# A Nanobody Against HypA, One Substitution at a Time

A phenylalanine with a glutamate directly beside it, on a strand of the target, gives this binding site its character: an aromatic ring next to a negative charge. The target is the hydrogenase maturation factor HypA from Alteribacter, a protein that helps deliver nickel to hydrogenase enzymes. The binder is a nanobody. All structures and outcomes below are computed by a structure prediction model; no assay has measured them.

Target sequence: MHEWGLMQEIIRIVSEEAALSGIVEVTEIEIIAGEWCNVLPDALALAFDCIREEIRSGVITKSTVLVLRIEPALAKCRQCGHTFTPDYRLALCPSCGLAVAALISGETFRVNSFEGRDFNEN

Starting binder sequence: QVQLQESGGGLVQAGGSLRLSCAASGGTSSIAAMGWFRQAPGKEREFVAASVRNSDRLYYADSVRGRFTISRDNAKNTVYLEMNSLKPEDTAVYYCAASEKFTNRIYDPSRWEFWGQGTQVTVSS

The two are predicted to dock like this:
């Protein structure tokens, strides 16, 4: 599953960054996913839940939370400047009818942030 | 509750140096990160530098890299900011900040829970 491989890669990258910062537990991972980024949000969340349940060591724990934020798709007509919600990936401008609009949002896919803590044994 | 007290601010000529100190008290065993922000008149509070307790990594804003050095004395729960080659643009109120957790968005003031009252640094030309 496409989302499974993406989530494995996200967890690997976050775990490497967390280790470099001395973090022993990641408490939250925040991902931004655009409506048009070719990622199914429910499948991504399911992949996270499954991988989290299988982790027995490392910085991702059963308490780690995924926060998934959906970026809405918006387009802007290059000719008249009208901003609109595009219908499918064909971005016809509803004001002038030309197919010269460009997406200005909706294609993002990234780890926006993560949070973690060190467990001080003191 | 964690409390932070800054010291070491003042007036200095361009090209000069200052050392800021920030002592933490009250519940300090939970502090994962300490750092410095600054706010010039009419501007938003901006990140300067940070130190994370269990890592040798030090974080600096690009505008201060190479001129400022952050260090931390874990035994005293104190963080220092050595400021060298000061410029008039460095004029601001400098705030100490602390957090009980790490975030990779360390530059974002909203991710820090505890704040000092600030100390004024003025760099004259």
């Amino acid at each position: 599953m496409h989302e499974w491989g993406l989530m494995q890669e996200i967890i690997r990258i976050v775990s490497e960054e967390a280790a470099l910062s001395g973090i022993v537990e990641v408490t939250e991972i925040e991902i931004i996913a655009g409506e048009w980024c070719n990622v199914l949000p429910d499948a991504l969340a399911l992949a996270f839940d499954c991988i989290r349940e299988e982790i027995r060591s490392g910085v991702i724990t059963k308490s780690t939370v995924l926060v998934l934020r959906i970026e809405p798709a918006l387009a802007k007509c290059r000719q008249c400047g009208h901003t609109f919600t595009p219908d499918y990936r064909l971005a016809l401008c509803p004001s002038c009818g030309l197919a010269v609009a460009a997406l200005i949002s909706g294609e993002t896919f990234r780890v926006n942030s993560f949070e973690g803590r060190d467990f001080n044994e003191n | 509750q964690v409390q932070l007290q800054e010291s070491g601010g003042g007036l200095v000529q361009a090209g000069g140096s200052l050392r800021l100190s920030c002592a933490a008290s009250g519940g300090t065993s939970s502090i994962a990160a300490m750092g410095w922000f600054r706010q010039a008149p009419g501007k938003e509070r901006e990140f300067v530098a940070a130190s994370v307790r269990n890592s040798d990594r030090l974080y600096y804003a690009d505008s201060v890299r190479g001129r400022f050095t952050i260090s931390r004395d874990n035994a005293k729960n104190t963080v220092y900011l050595e400021m060298n080659s000061l410029k008039p643009e460095d004029t601001a109120v400098y705030y100490c900040a602390a957090s009980e957790k790490f975030t990779n968005r360390i530059y974002d003031p909203s991710r820090w829970e505890f704040w000092g009252q600030g100390t004024q640094v003025t760099v004259s030309s």

Residues are numbered sequentially along each chain, not by an antibody scheme. The phenylalanine is the target's Phe114 and its neighbor is Glu115. Around them lie the target's Glu17, Leu20 and Ser21 on a helix, Glu30 on another strand, and Asp118 and Phe119 in a loop. The starting binder reaches this surface mainly with its second and third loops. Its Phe102 and Asn104 meet Phe114, its Arg111 pairs with Glu30 and Glu115, and its Arg53 pairs with Asp118. This design is the first baseline.

## 1. Asparagine 54 to lysine, with threonine 103 to lysine

The binder is changed by asparagine 54 to lysine and threonine 103 to lysine. What follows for binding is a predicted impairment, so the baseline stays. In the baseline, the binder's Asn54 hydrogen-bonds to the target's Asp118, and the side chain of its Thr103 hydrogen-bonds to the backbone of Phe114. The model offers no reliable placement for the new lysines. Lysine's positive charge should be compatible with Asp118, so the loss of threonine's hydrogen bond may matter more, but the pair cannot be separated here.

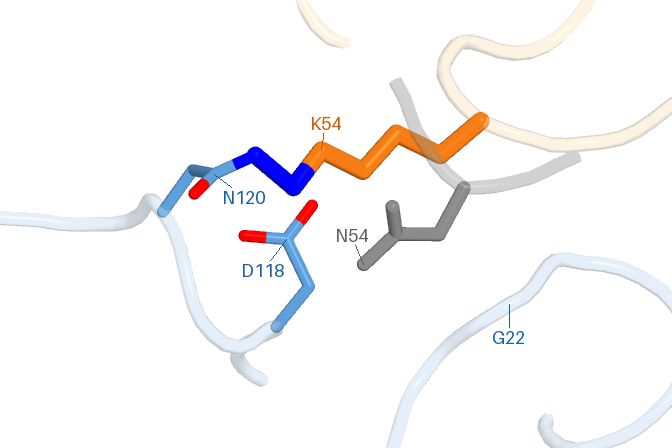
Close-up of asparagine 54 to lysine, with the target's Gly22, Asp118 and Asn120 in blue, the old side chain in gray and the new one in orange. Here and below, any dashes link polar atoms that lie close in one sampled model; only those that persist from model to model count as bonds in the text.

## 2. Glutamate 113 to aspartate

The glutamate 113 to aspartate candidate is set against the baseline, and its predicted binding is inferior; the baseline is kept. Glu113 sits in the binder's third loop and makes no lasting contact with the target. Aspartate carries the same charge on a shorter side chain, and its position is not predicted with confidence. The contacts do not explain this result.

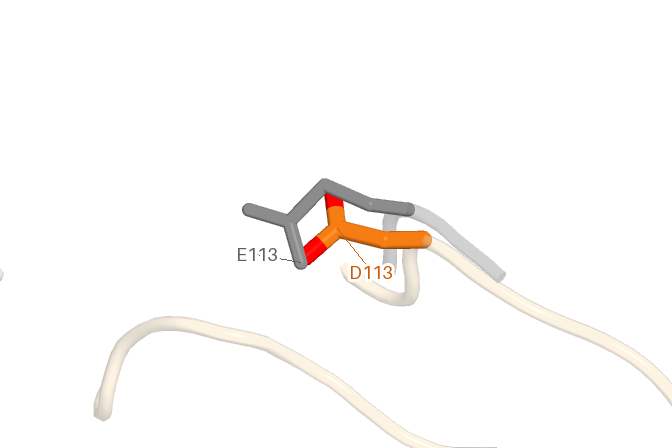
Close-up of glutamate 113 to aspartate, where no target residue is close enough to be drawn.

## 3. Arginine 111 to lysine

The arginine 111 to lysine candidate keeps its predicted affinity, about level with the baseline, and is not carried forward. In the third loop, the binder's Arg111 forms salt bridges with the target's Glu30 and Glu115. Lysine retains only the one with Glu115. A plausible reading is that a positive charge is the main requirement here, and lysine still supplies it.

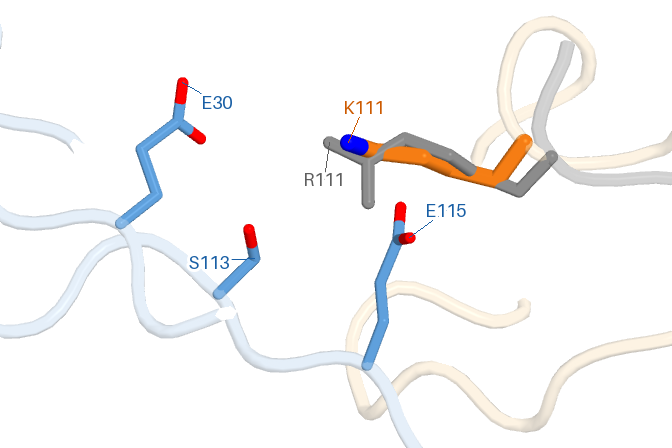
Close-up of arginine 111 to lysine, with the target's Glu30, Ser113 and Glu115.

## 4. Serine 55 to leucine, with arginine 57 to methionine

The binder is changed by serine 55 to leucine and arginine 57 to methionine. What follows is a predicted impairment of binding, and the baseline stands. Both positions are in the second loop, facing the target's helix. The binder's Ser55 hydrogen-bonds to the backbone of Leu20 and touches Ser21, while its Arg57 pairs with Glu17 and lies along Leu20. The new side chains have no trustworthy placement. Neither can replace the polar interactions, which may contribute to the loss, though the trial cannot say which substitution costs more.

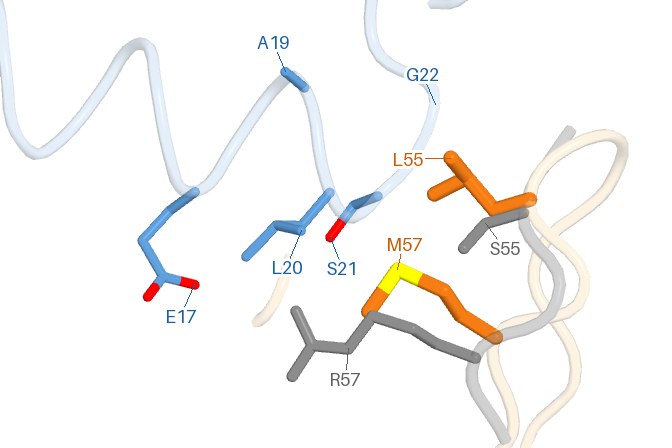
Close-up of arginine 57 to methionine and serine 55 to leucine, laid onto the earlier design's pose, with the target's Glu17, Ala19, Leu20, Ser21 and Gly22.

## 5. Arginine 105 to tyrosine

Set against the baseline, the arginine 105 to tyrosine candidate is predicted to be the inferior binder, and it is dropped. The binder's Arg105, in the third loop, rests against the target's Asn112 and Ser113, both polar. Where tyrosine would settle is uncertain. It lacks arginine's long, flexible, strongly polar side chain, which may suit this stretch better.

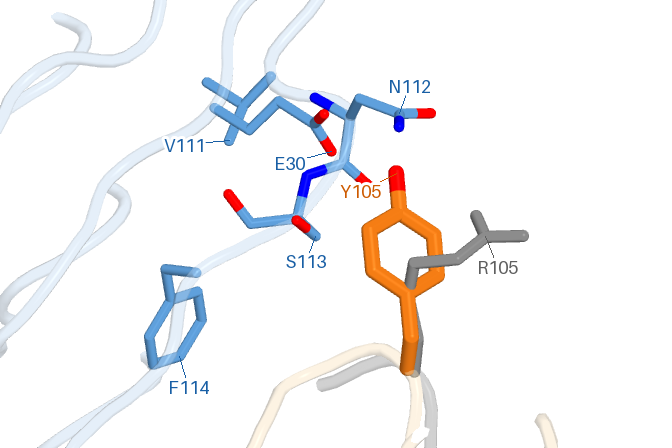
Close-up of arginine 105 to tyrosine, laid onto the earlier design's pose, with the target's Glu30, Val111, Asn112, Ser113 and Phe114.

## 6. Alanine 33 to leucine

The alanine 33 to leucine candidate gains affinity by a large predicted margin and becomes the new baseline. Position 33 is in the first loop, and neither alanine nor leucine makes a steady contact with the target. Elsewhere, contacts are even lost: the binder's Thr103 gives up its hydrogen bond to the backbone of Phe114, and its Arg111 gives up its salt bridge with Glu115. The listed contacts therefore leave the gain unexplained.

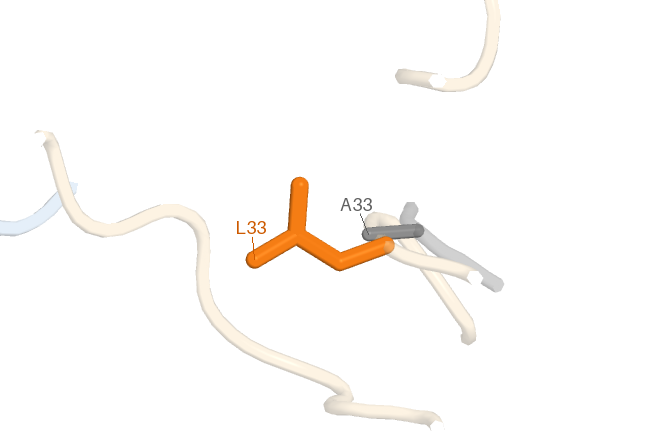
Close-up of alanine 33 to leucine, where no target residue is close enough to be drawn.

## 7. Serine 55 to aspartate, with arginine 105 to threonine

The binder is changed by serine 55 to aspartate and arginine 105 to threonine. What follows for binding is a severe predicted impairment, and the baseline remains. Ser55 still hydrogen-bonds to the backbone of the target's Leu20. Arg105 now hydrogen-bonds to Asn112, including its backbone, despite lying near the like-charged Arg110 of the target. Neither replacement is placed with confidence. Threonine is probably too short to match arginine's reach, but the effects of the two substitutions remain entangled.

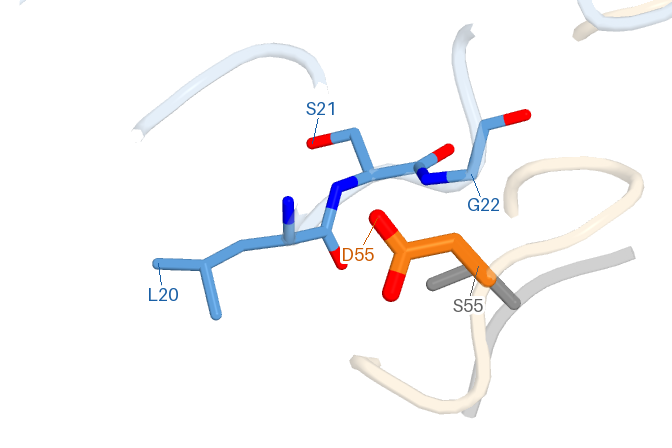
Close-up of serine 55 to aspartate, laid onto the earlier design's pose, with the target's Leu20, Ser21 and Gly22.

## 8. Serine 30 to proline

The serine 30 to proline candidate is set against the baseline, and its predicted binding is superior; it becomes the new baseline. Position 30, in the first loop, touches the target's Phe119 both before and after. The neighboring Ser29 of the binder now touches Phe119 as well, and Asn54 adds a hydrogen bond to the backbone of Asp118. Proline's less polar side chain may be a better partner for an aromatic ring than serine's hydroxyl.

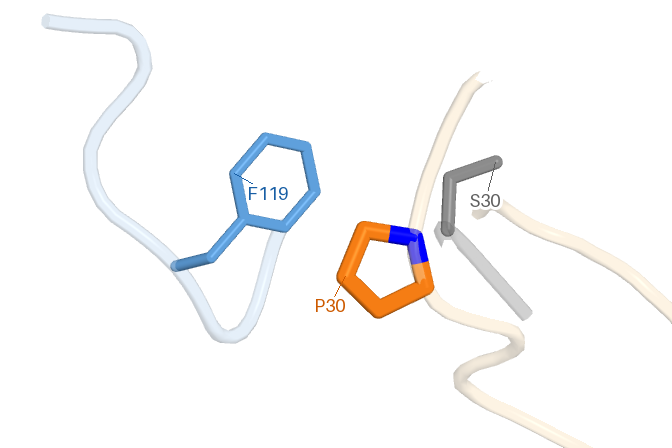
Close-up of serine 30 to proline, with the target's Phe119.

## 9. Serine 29 to leucine, with asparagine 54 to lysine

The candidate with serine 29 to leucine and asparagine 54 to lysine gains predicted affinity and is carried forward as the baseline. Leu29 keeps the contact with the target's Phe119. Lys54 loses asparagine's hydrogen bonds to Asp118 but lies against both Asp118 and Gly22. A nonpolar side chain beside Phe119 and a positive one beside Asp118 are both chemically sensible, yet the gain belongs to the pair.

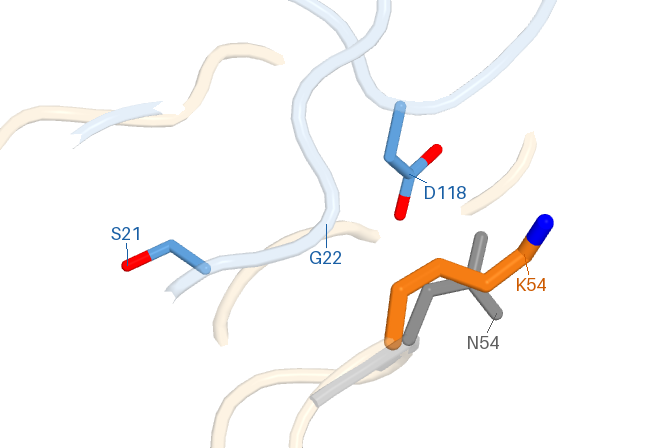
Close-up of asparagine 54 to lysine, with the target's Ser21, Gly22 and Asp118.

## 10. Asparagine 104 to isoleucine

The binder is changed by asparagine 104 to isoleucine. What follows is a predicted impairment of binding, and a large one; the baseline stays. The binder's Asn104 lies against the target's Ser113 and Phe114. It also joins Phe114 backbone to backbone, and its side chain hydrogen-bonds to that same residue's backbone. Isoleucine's position is unresolved, but its nonpolar side chain cannot form that last bond, a likely part of the cost.

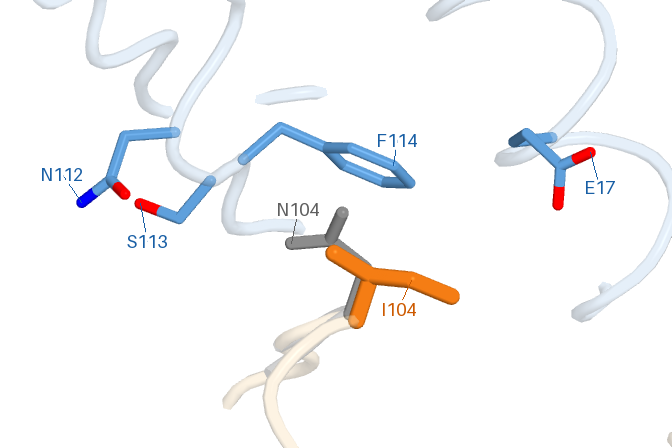
Close-up of asparagine 104 to isoleucine, laid onto the earlier design's pose, with the target's Glu17, Asn112, Ser113 and Phe114.

## 11. Serine 55 to tryptophan

Set against the baseline, the serine 55 to tryptophan candidate is predicted to bind far less well, and it is set aside. Ser55 has kept its hydrogen bond to the backbone of the target's Leu20 and its contact with Ser21. The model does not settle on a dependable position for tryptophan. This much larger side chain lacks serine's compact hydroxyl group, which may be what the spot favors.

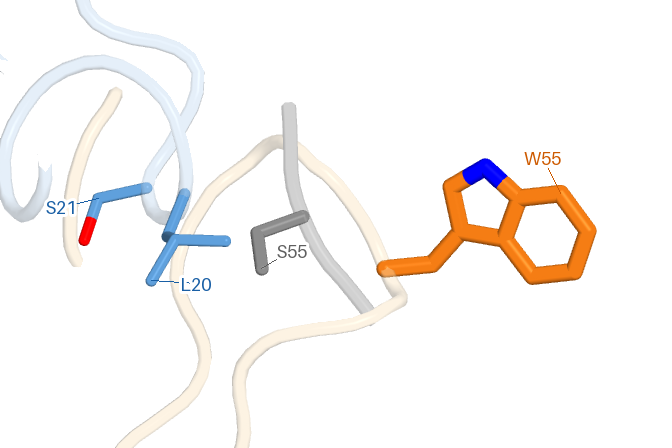
Close-up of serine 55 to tryptophan, with the target's Leu20 and Ser21.

## 12. Phenylalanine 102 to methionine

The phenylalanine 102 to methionine candidate loses predicted affinity, and the baseline is unchanged. The binder's Phe102 touches the target's Ser21, Ile23 and Phe114, and its backbone hydrogen-bonds with that of Gly116. Methionine keeps all of this except the contact with Phe114. Thr103 regains a hydrogen bond to the backbone of Phe114, apparently without making up the difference. The missing contact between two aromatic residues is a reasonable explanation.

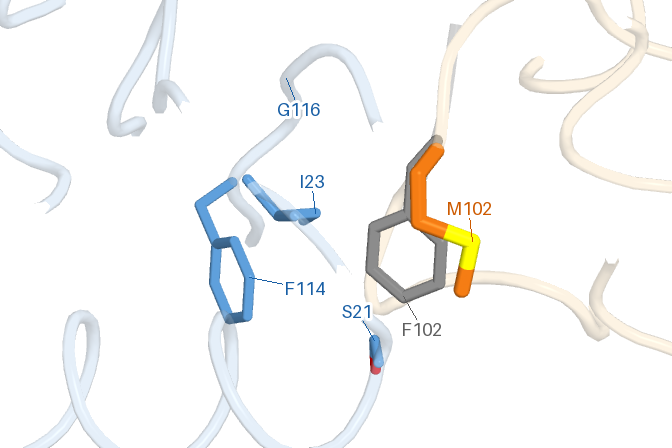
Close-up of phenylalanine 102 to methionine, with the target's Ser21, Ile23, Phe114 and Gly116.

## 13. Leucine 29 to isoleucine, with arginine 57 to leucine

The binder is changed by leucine 29 to isoleucine and arginine 57 to leucine. What follows for binding is no net effect, as predicted, and the baseline is retained. Ile29 still rests against the target's Phe119. Leu57 still touches Leu20 but gives up the salt bridge with Glu17. Perhaps the nonpolar contact with Leu20 largely makes up for the lost charge pair, although two substitutions could also offset each other.

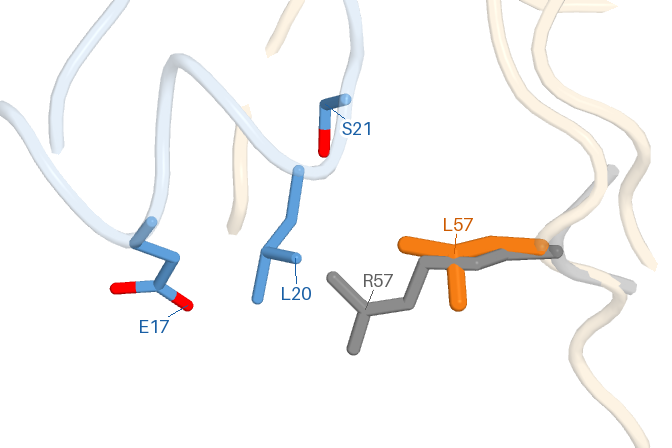
Close-up of arginine 57 to leucine, with the target's Glu17, Leu20 and Ser21.

## 14. Proline 30 to leucine, with phenylalanine 102 to serine

The candidate with proline 30 to leucine and phenylalanine 102 to serine is set against the baseline, and its predicted binding is inferior; the baseline holds. Leu30 still touches the target's Phe119, but the binder's Leu29 no longer does. Ser102 keeps Ile23 and the backbone bond with Gly116, while losing Ser21 and Phe114. Lys54 and Lys101 pick up some new contacts nearby. Serine is small and polar, so it probably fills the space beside Phe114 poorly, but the leucine may contribute too.

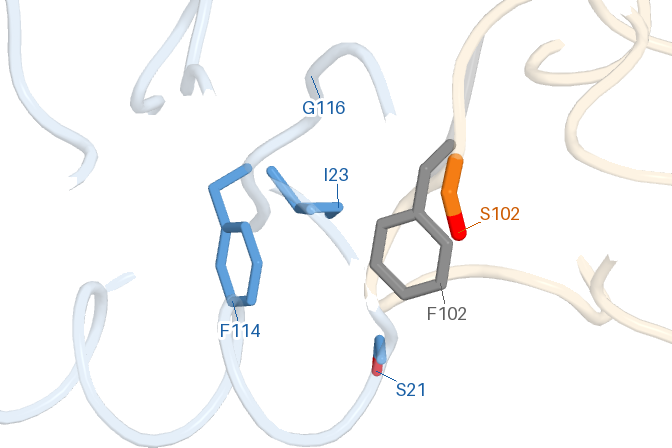
Close-up of phenylalanine 102 to serine, with the target's Ser21, Ile23, Phe114 and Gly116.

## 15. Asparagine 104 to tryptophan

The asparagine 104 to tryptophan candidate loses much of its predicted affinity and is not adopted. The whole binder shifts on the target, and Trp104 makes no steady contact there, in place of asparagine's contacts with Ser113 and Phe114. The binder's Arg105 also loses its hydrogen bond to the backbone of Asn112. Tryptophan's bulk is probably hard to accommodate where the smaller asparagine sat.

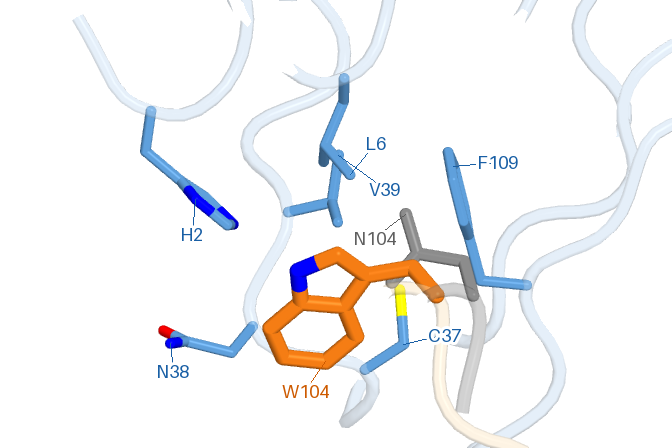
Close-up of asparagine 104 to tryptophan, with the old binder laid onto the new pose and the target's His2, Leu6, Cys37, Asn38, Val39 and Phe109.

## 16. Lysine 101 to histidine, with arginine 111 to histidine

The binder is changed by lysine 101 to histidine and arginine 111 to histidine. What follows for binding is a predicted impairment, and the baseline stays in place. Before the change, the binder's Lys101 pairs with the target's Glu115, while Arg111 pairs with Glu30 and hydrogen-bonds to Ser113. The histidines make only glancing contacts, His101 with Gly116 and Arg117, His111 with Ser113 and Glu115. Histidine is mostly uncharged at neutral pH, so weaker attraction to the glutamates is a likely cause, shared between the two positions.

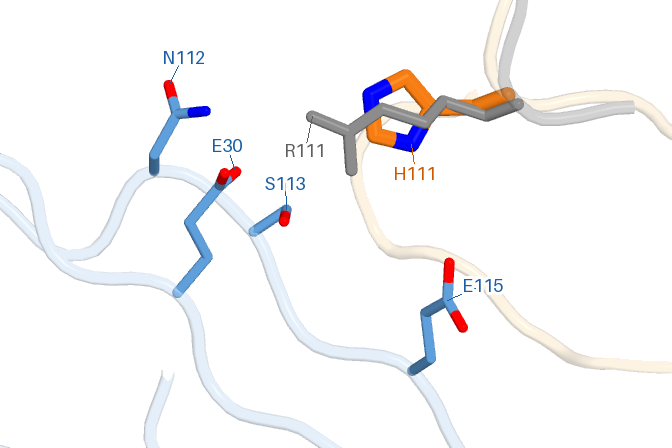
Close-up of arginine 111 to histidine, with the target's Glu30, Asn112, Ser113 and Glu115.

## The best design and what this target wants

The best design is the baseline set by the ninth candidate. It carries leucine 29, proline 30, leucine 33 and lysine 54, and its predicted binding is far better than that of the starting binder.

Final binder sequence: QVQLQESGGGLVQAGGSLRLSCAASGGTLPIALMGWFRQAPGKEREFVAASVRKSDRLYYADSVRGRFTISRDNAKNTVYLEMNSLKPEDTAVYYCAASEKFTNRIYDPSRWEFWGQGTQVTVSS

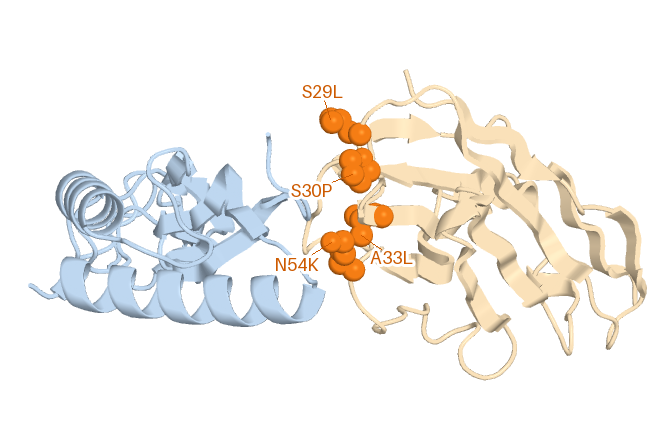
The whole final complex, with the target in pale blue, the binder in pale orange and the side chains that differ from the start as orange spheres.

Around the target's Phe114, the predictions favor an aromatic side chain at binder position 102 and asparagine at 104. Methionine at 102 does worse, as does serine there alongside a second substitution. Isoleucine and tryptophan at 104 are both heavily penalized. Next to them, arginine at 105 is preferred over tyrosine, and probably over threonine, which was tried only in a pair.

Against the target's acidic residues, the predictions favor positive charge. At position 111, arginine and lysine perform alike, whereas histidine at 101 and 111 together does worse. Lysine at 54, near Asp118, belongs to the best design, but it fared poorly when paired with lysine at 103, so its own contribution remains open.

Facing the target's helix, position 55 is best left as serine: tryptophan fails there alone, and leucine and aspartate fail in pairs. Position 57 seems more forgiving, since leucine costs nothing visible when combined with isoleucine at 29. Beside Phe119, nonpolar side chains at 29 and 30 are favored, with proline at 30 supported on its own. Finally, leucine at 33 helps greatly and aspartate at 113 hurts, though neither touches the target, a reminder that contacts alone do not account for every prediction.